# Side-chain preferences of a minibinder against an AlpA family regulator

The site on the AlpA family transcriptional regulator from Acinetobacter posed a problem of mixed chemistry. Leucine and aromatic side chains lay beside charged groups and exposed backbone, so a binder had to cover nonpolar surface without leaving polar atoms deprived of water or partners.

Target sequence: MNAAQQLPSFLQVKHLTSSKALPARTYITKTGENVGKVCVKREQPARNGLLPITAKTLWTWVREEKFPKPIKMNGVTVWNFDDVEKWLKSQAGK

Starting minibinder, 86 residues: SLSPEEEMREALEIMELLARISGAPEIRRIFEEALREYLEADEGGRERVRRRLMRRARSFNYMQQLFMLRMLMRSGDAIEEARRAQ

Nothing was measured in a laboratory: all structures and outcomes came from computational prediction. Each round tested one mutation on the template, meaning the best design up to that point.

Initially, binder helix 1 lay against target Pro52, Leu88, Lys89, Gln91 and Ala92. Binder helix 4 and the preceding loop covered a surface that included target Leu7, Pro8, His15, Asn48 to Leu50, Phe81, Asp82 and Glu85.

## The periphery

In round 1, tyrosine in place of binder Ala24 left the ranking essentially unchanged. Neither side chain at this loop position made a lasting contact with the target, so the ring apparently had nothing to bury itself against. The starting design remained the template.

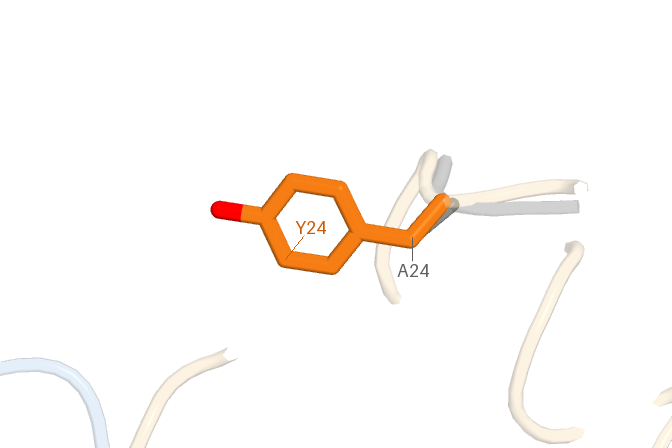
Tyrosine (orange) in place of binder Ala24 (gray), with no target residue, blue in these close-ups, near enough to draw. Throughout, dashed lines are the polar contacts of just the one model drawn; only those that persist from model to model count as bonds in the text.

Round 2 put serine in place of binder Ala85, and predicted binding stayed level. This end of helix 4 did not engage the target with or without the hydroxyl, and alanine was retained.

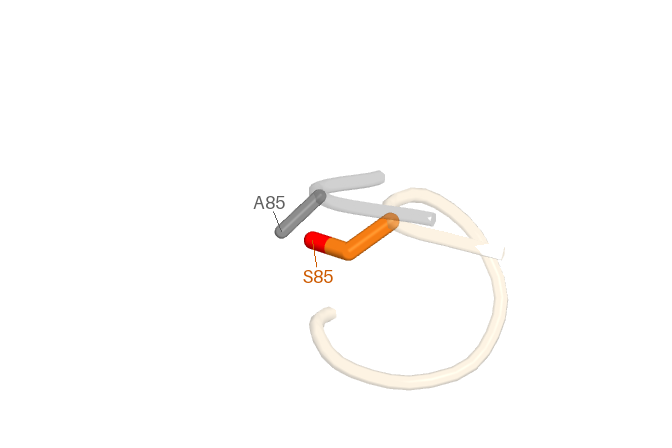
Serine in place of binder Ala85, with no target residue close enough to show.

Lysine in place of binder Arg50, in round 3, was computed to be neutral and was not adopted. The helix 3 arginine had only grazed target Gln5, and lysine found no consistent partner. A new contact between binder Met73 and target Leu7 brought no evident benefit.

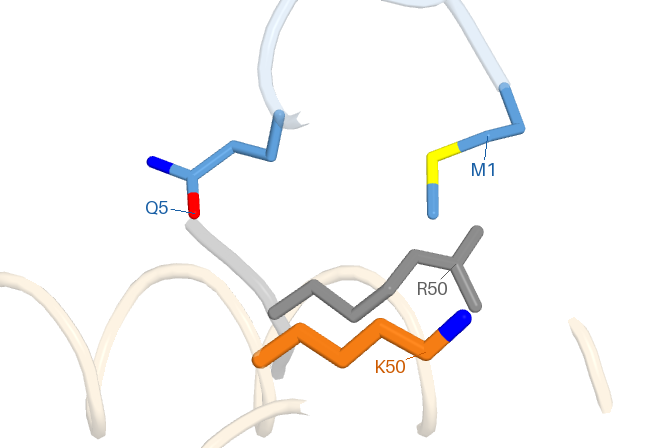
Lysine in place of binder Arg50, shown with target Met1 and Gln5.

## The nonpolar center and flanking loops

With methionine in place of binder Phe67, round 4 ranked far higher and supplied a new template. Both side chains reached from helix 4 to target Leu50, Phe81 and Leu88, so the partners alone did not explain the gain, although a flexible thioether may have fitted among them more easily than a rigid ring. Nearby, binder Met63 reached target Leu11 and binder Arg70 paired with target Glu85, while the losses included the hydrogen bond from binder Asn61 to target Gly49.

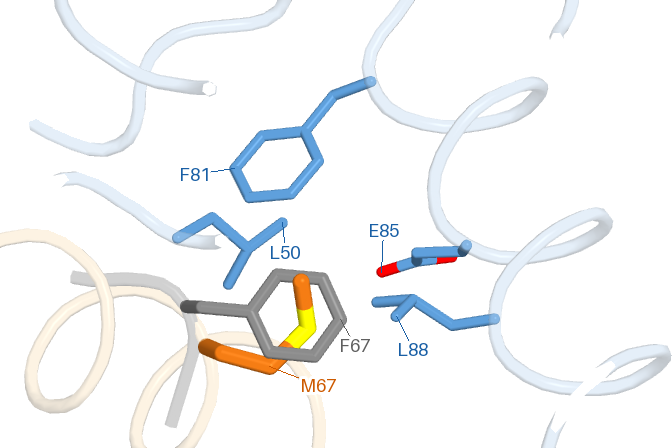
Methionine in place of binder Phe67, among target Leu50, Phe81, Glu85 and Leu88.

Round 5 introduced serine in place of binder Asn61, and predicted binding was much weaker. The loop asparagine had rested against target Asn48. Serine kept that contact and added hydrogen bonds to the backbone of target Asn48 and Gly49, which left the decline unexplained. Asparagine stayed.

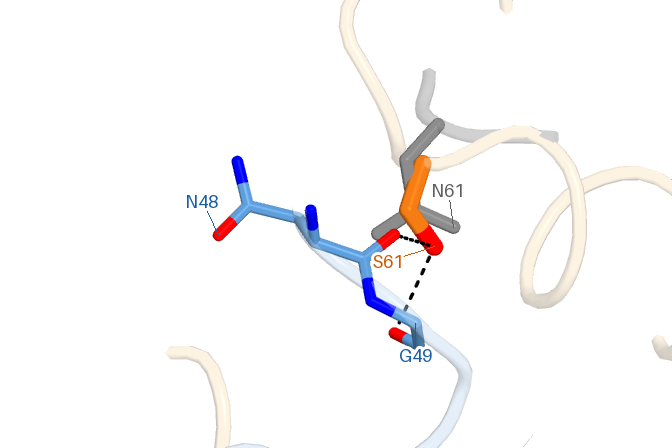
Serine in place of binder Asn61, beside target Asn48 and Gly49.

In round 6, tyrosine in place of binder Leu66 was computed to be strongly unfavorable. The contact at this helix 4 position shifted from target Pro8 to Leu7, and binder Met63 lost touch with target Leu11. The bulky phenol may have disturbed the seating of the helix against this target loop. Leucine was kept.

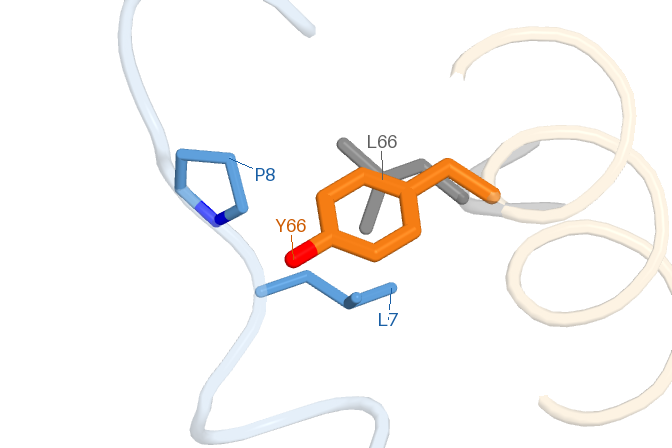
Tyrosine in place of binder Leu66, next to target Leu7 and Pro8.

## The target's terminal segments and acidic patch

Threonine in place of binder Leu17 raised computed binding in round 7 and entered the template. From helix 1, leucine had leaned on target Leu88, Gln91 and Ala92. Threonine still touched the first two and formed hydrogen bonds to the backbone of Leu88 and Ala92, suggesting that a hydroxyl suited the end of this target helix, where carbonyls often lack partners. Binder Arg20 also gained hydrogen bonds to the backbone of target Gln91 and Lys94, while binder Met67 parted from target Leu88.

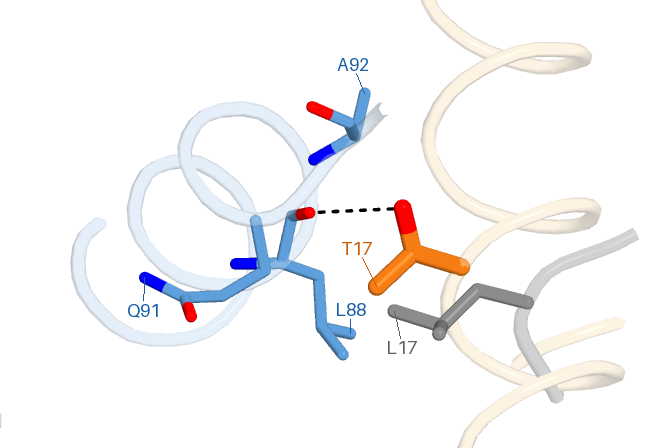
Threonine in place of binder Leu17, with target Leu88, Gln91 and Ala92.

Round 8, with methionine in place of binder Leu66, ranked alongside the template and was not carried forward. Leucine now contacted both target Leu7 and Pro8, whereas methionine merely brushed Leu7. Binder Leu69 came into contact with that same residue, perhaps compensating. Flexible nonpolar chains seemed easier to accommodate here than tyrosine, though the templates differed.

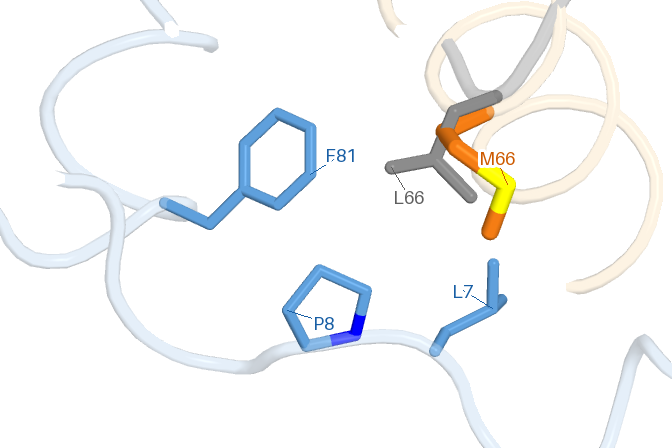
Methionine in place of binder Leu66, near target Leu7, Pro8 and Phe81.

When round 9 put alanine in place of binder Arg70, computed binding went down. The helix 4 arginine had lain against target Leu7, Phe81 and Glu85, hydrogen-bonded to the Pro8 backbone, and formed salt bridges with Asp82 and Glu85. Alanine preserved only the Leu7 contact. Arginine was retained, its long stem and positive tip probably serving both the nonpolar and acidic parts of this patch.

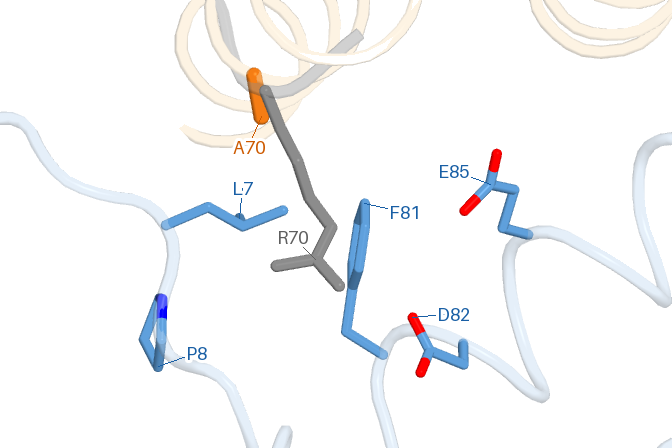
Alanine in place of binder Arg70, with target Leu7, Pro8, Phe81, Asp82 and Glu85.

In round 10, lysine in place of binder Arg20 made no appreciable difference to predicted binding. Arginine's hydrogen bonds from helix 1 to the backbone of target Gln91 and Lys94 gave way to glancing contacts with Gly93 and Lys94. Those bonds may have contributed little, or been offset by new contacts from binder Ile21 and Met67 to target Leu51 and Leu88, respectively. The template was unchanged.

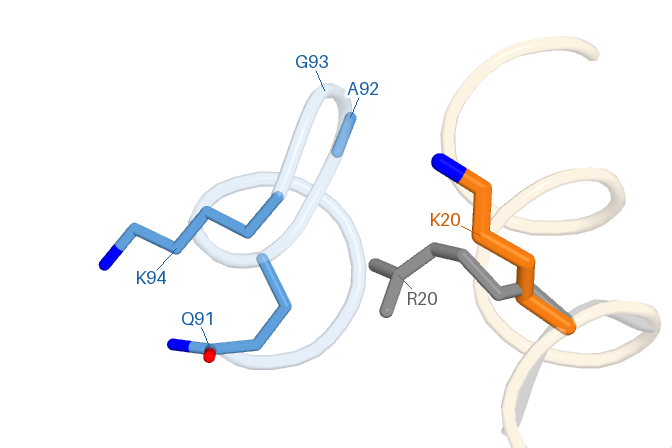
Lysine in place of binder Arg20, alongside target Gln91 through Lys94.

## Across the two contact helices and their surroundings

Round 11 restored phenylalanine in place of binder Met67, and the design ranked about the same. Both residues touched target Leu50 and Phe81, with the ring exchanging Glu85 for Leu88, and binder Gln64 gained a hydrogen bond to the target Leu50 backbone. Methionine stayed, but its large advantage with binder Leu17 was absent with Thr17. The two positions may have been coupled through target Leu88, which both could reach.

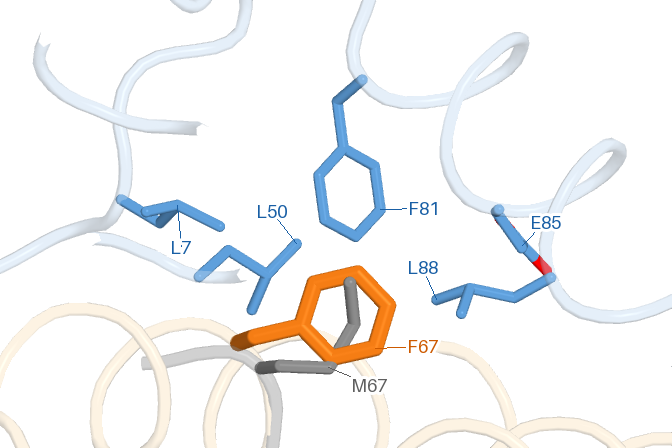
Phenylalanine in place of binder Met67, among target Leu7, Leu50, Phe81, Glu85 and Leu88.

Methionine in place of binder Ile14 ranked lower in round 12 and was set aside. Either residue on helix 1 contacted target Glu85, Leu88 and Lys89, so the direct partners gave no explanation. The compact, branched isoleucine may have fitted more snugly. Elsewhere the changes were mixed: binder Arg70 lost its hydrogen bond to target Pro8, while binder Arg74 gained a salt bridge with target Asp82.

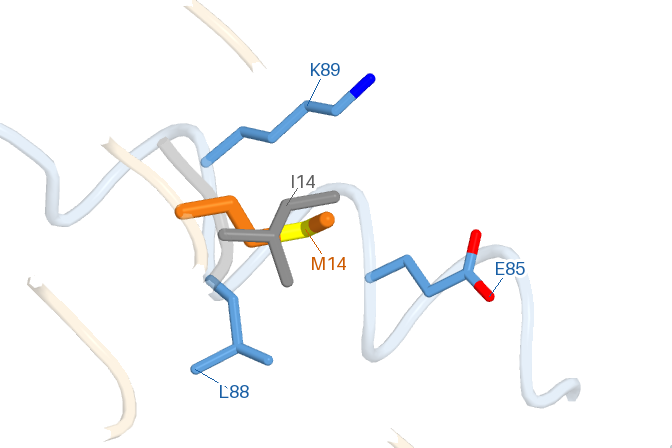
Methionine in place of binder Ile14, beside target Glu85, Leu88 and Lys89.

Round 13 tested valine in place of binder Arg50, and computed binding held steady. Neither residue maintained contact with the target, and the positive charge at this helix 3 position appeared dispensable for the interface. The mutation was not kept.

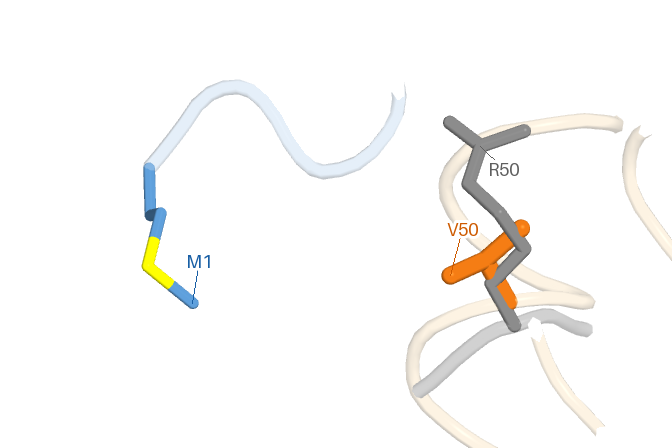
Valine in place of binder Arg50, shown with target Met1.

With isoleucine in place of binder Met63, in round 14, predicted binding was weaker. From the beginning of helix 4, methionine had spanned target His15, Gly49 and Leu50. Isoleucine traded the Gly49 contact for Leu11. An unbranched chain may have been better able to lie close to the glycine backbone, and methionine remained in the template.

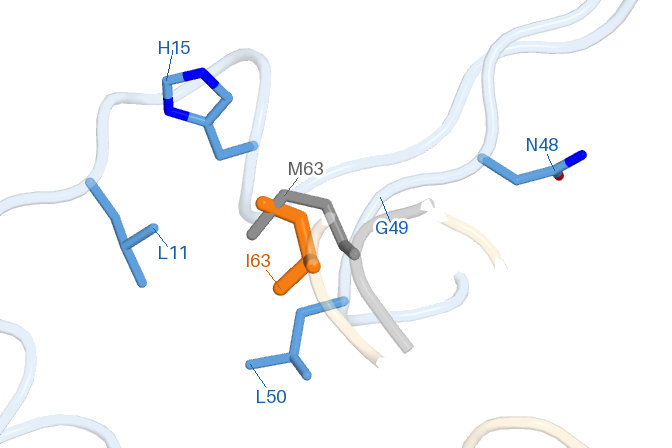
Isoleucine in place of binder Met63, with target Leu11, His15, Asn48, Gly49 and Leu50.

In round 15, serine in place of binder Thr17 was computed to be favorable, and this variant became the template. Serine preserved the hydrogen bonds to the backbone of target Leu88 and Ala92 and the contacts with Leu88 and Gln91. Binder Ile21 additionally reached target Gln91, and binder Leu69 met target Leu7. Removing the methyl while keeping the hydroxyl may have let the surfaces settle closer together.

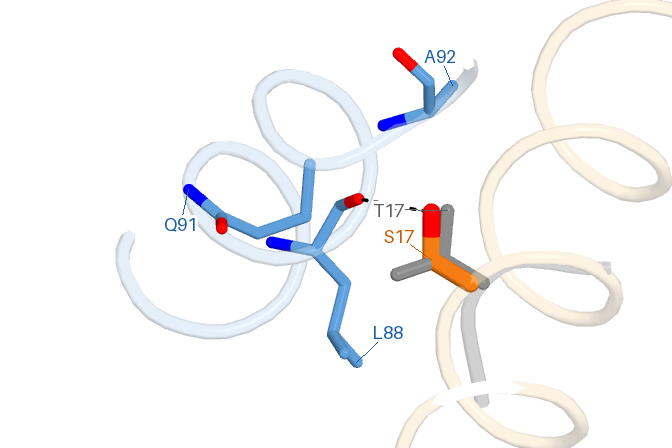
Serine in place of binder Thr17, with target Leu88, Gln91 and Ala92.

## The polar rim

Round 16 again put serine in place of binder Asn61, with little effect on the ranking. Both residues now touched target Asn48 and hydrogen-bonded to the Gly49 backbone, and with serine, binder Gln64 also engaged target Leu50. The large penalty of round 5 did not recur, although the templates differed only at binder position 17, and the contacts gave no clear reason. Asparagine was retained.

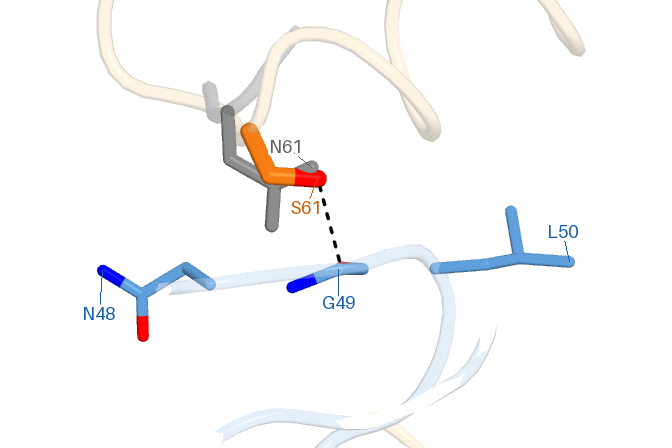
Serine in place of binder Asn61, near target Asn48, Gly49 and Leu50.

Arginine in place of binder Ala78, in round 17, left predicted binding about the same and was not adopted. Alanine on helix 4 had no regular partner, whereas arginine formed a salt bridge with target Glu85. Among other shifts, however, binder Arg70 lost its bridge to target Asp82, so interactions at the acidic patch may simply have been redistributed.

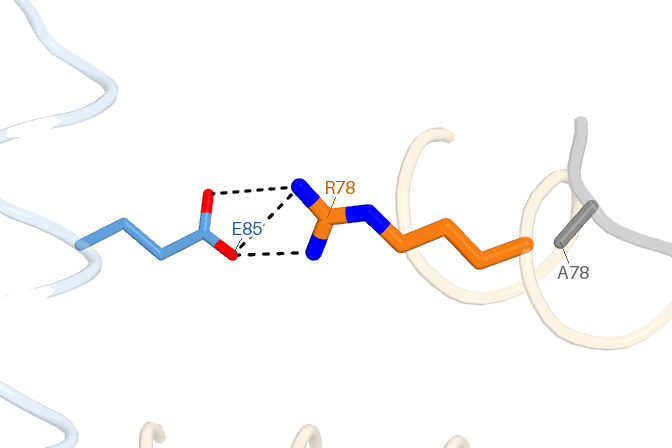
Arginine in place of binder Ala78, shown with target Glu85.

## The interface as a whole

The best design of the series came from round 15. It carried serine in place of Leu17 and methionine in place of Phe67, and ranked far higher than the start, with a confidently predicted interface.

Final sequence: SLSPEEEMREALEIMESLARISGAPEIRRIFEEALREYLEADEGGRERVRRRLMRRARSFNYMQQLMMLRMLMRSGDAIEEARRAQ

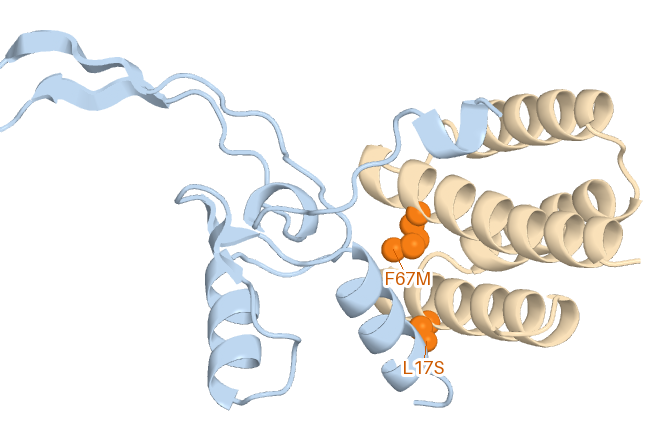
The whole final complex, with the target pale blue, the binder pale orange and side chains that differ from the start as orange spheres.

On binder helix 1, the predictions favored a small hydroxyl side chain at position 17, facing the backbone of target Leu88 and Ala92, and isoleucine over methionine at position 14. On helix 4, they favored methionine over isoleucine at position 63, leucine or methionine at 66, and arginine at 70 to span target Phe81, Asp82 and Glu85. Binder position 67 covered target Leu50 and Phe81 with a nonpolar side chain, methionine ranking far above or level with phenylalanine depending on the template. Asparagine was the safer choice at binder loop position 61.

The predictions argued against tyrosine at binder position 66, alanine at 70 and leucine at 17, and against treating isoleucine and methionine as interchangeable. Mutations away from the interface brought no computed gain, and an added hydrogen bond or salt bridge did not by itself ensure stronger predicted binding.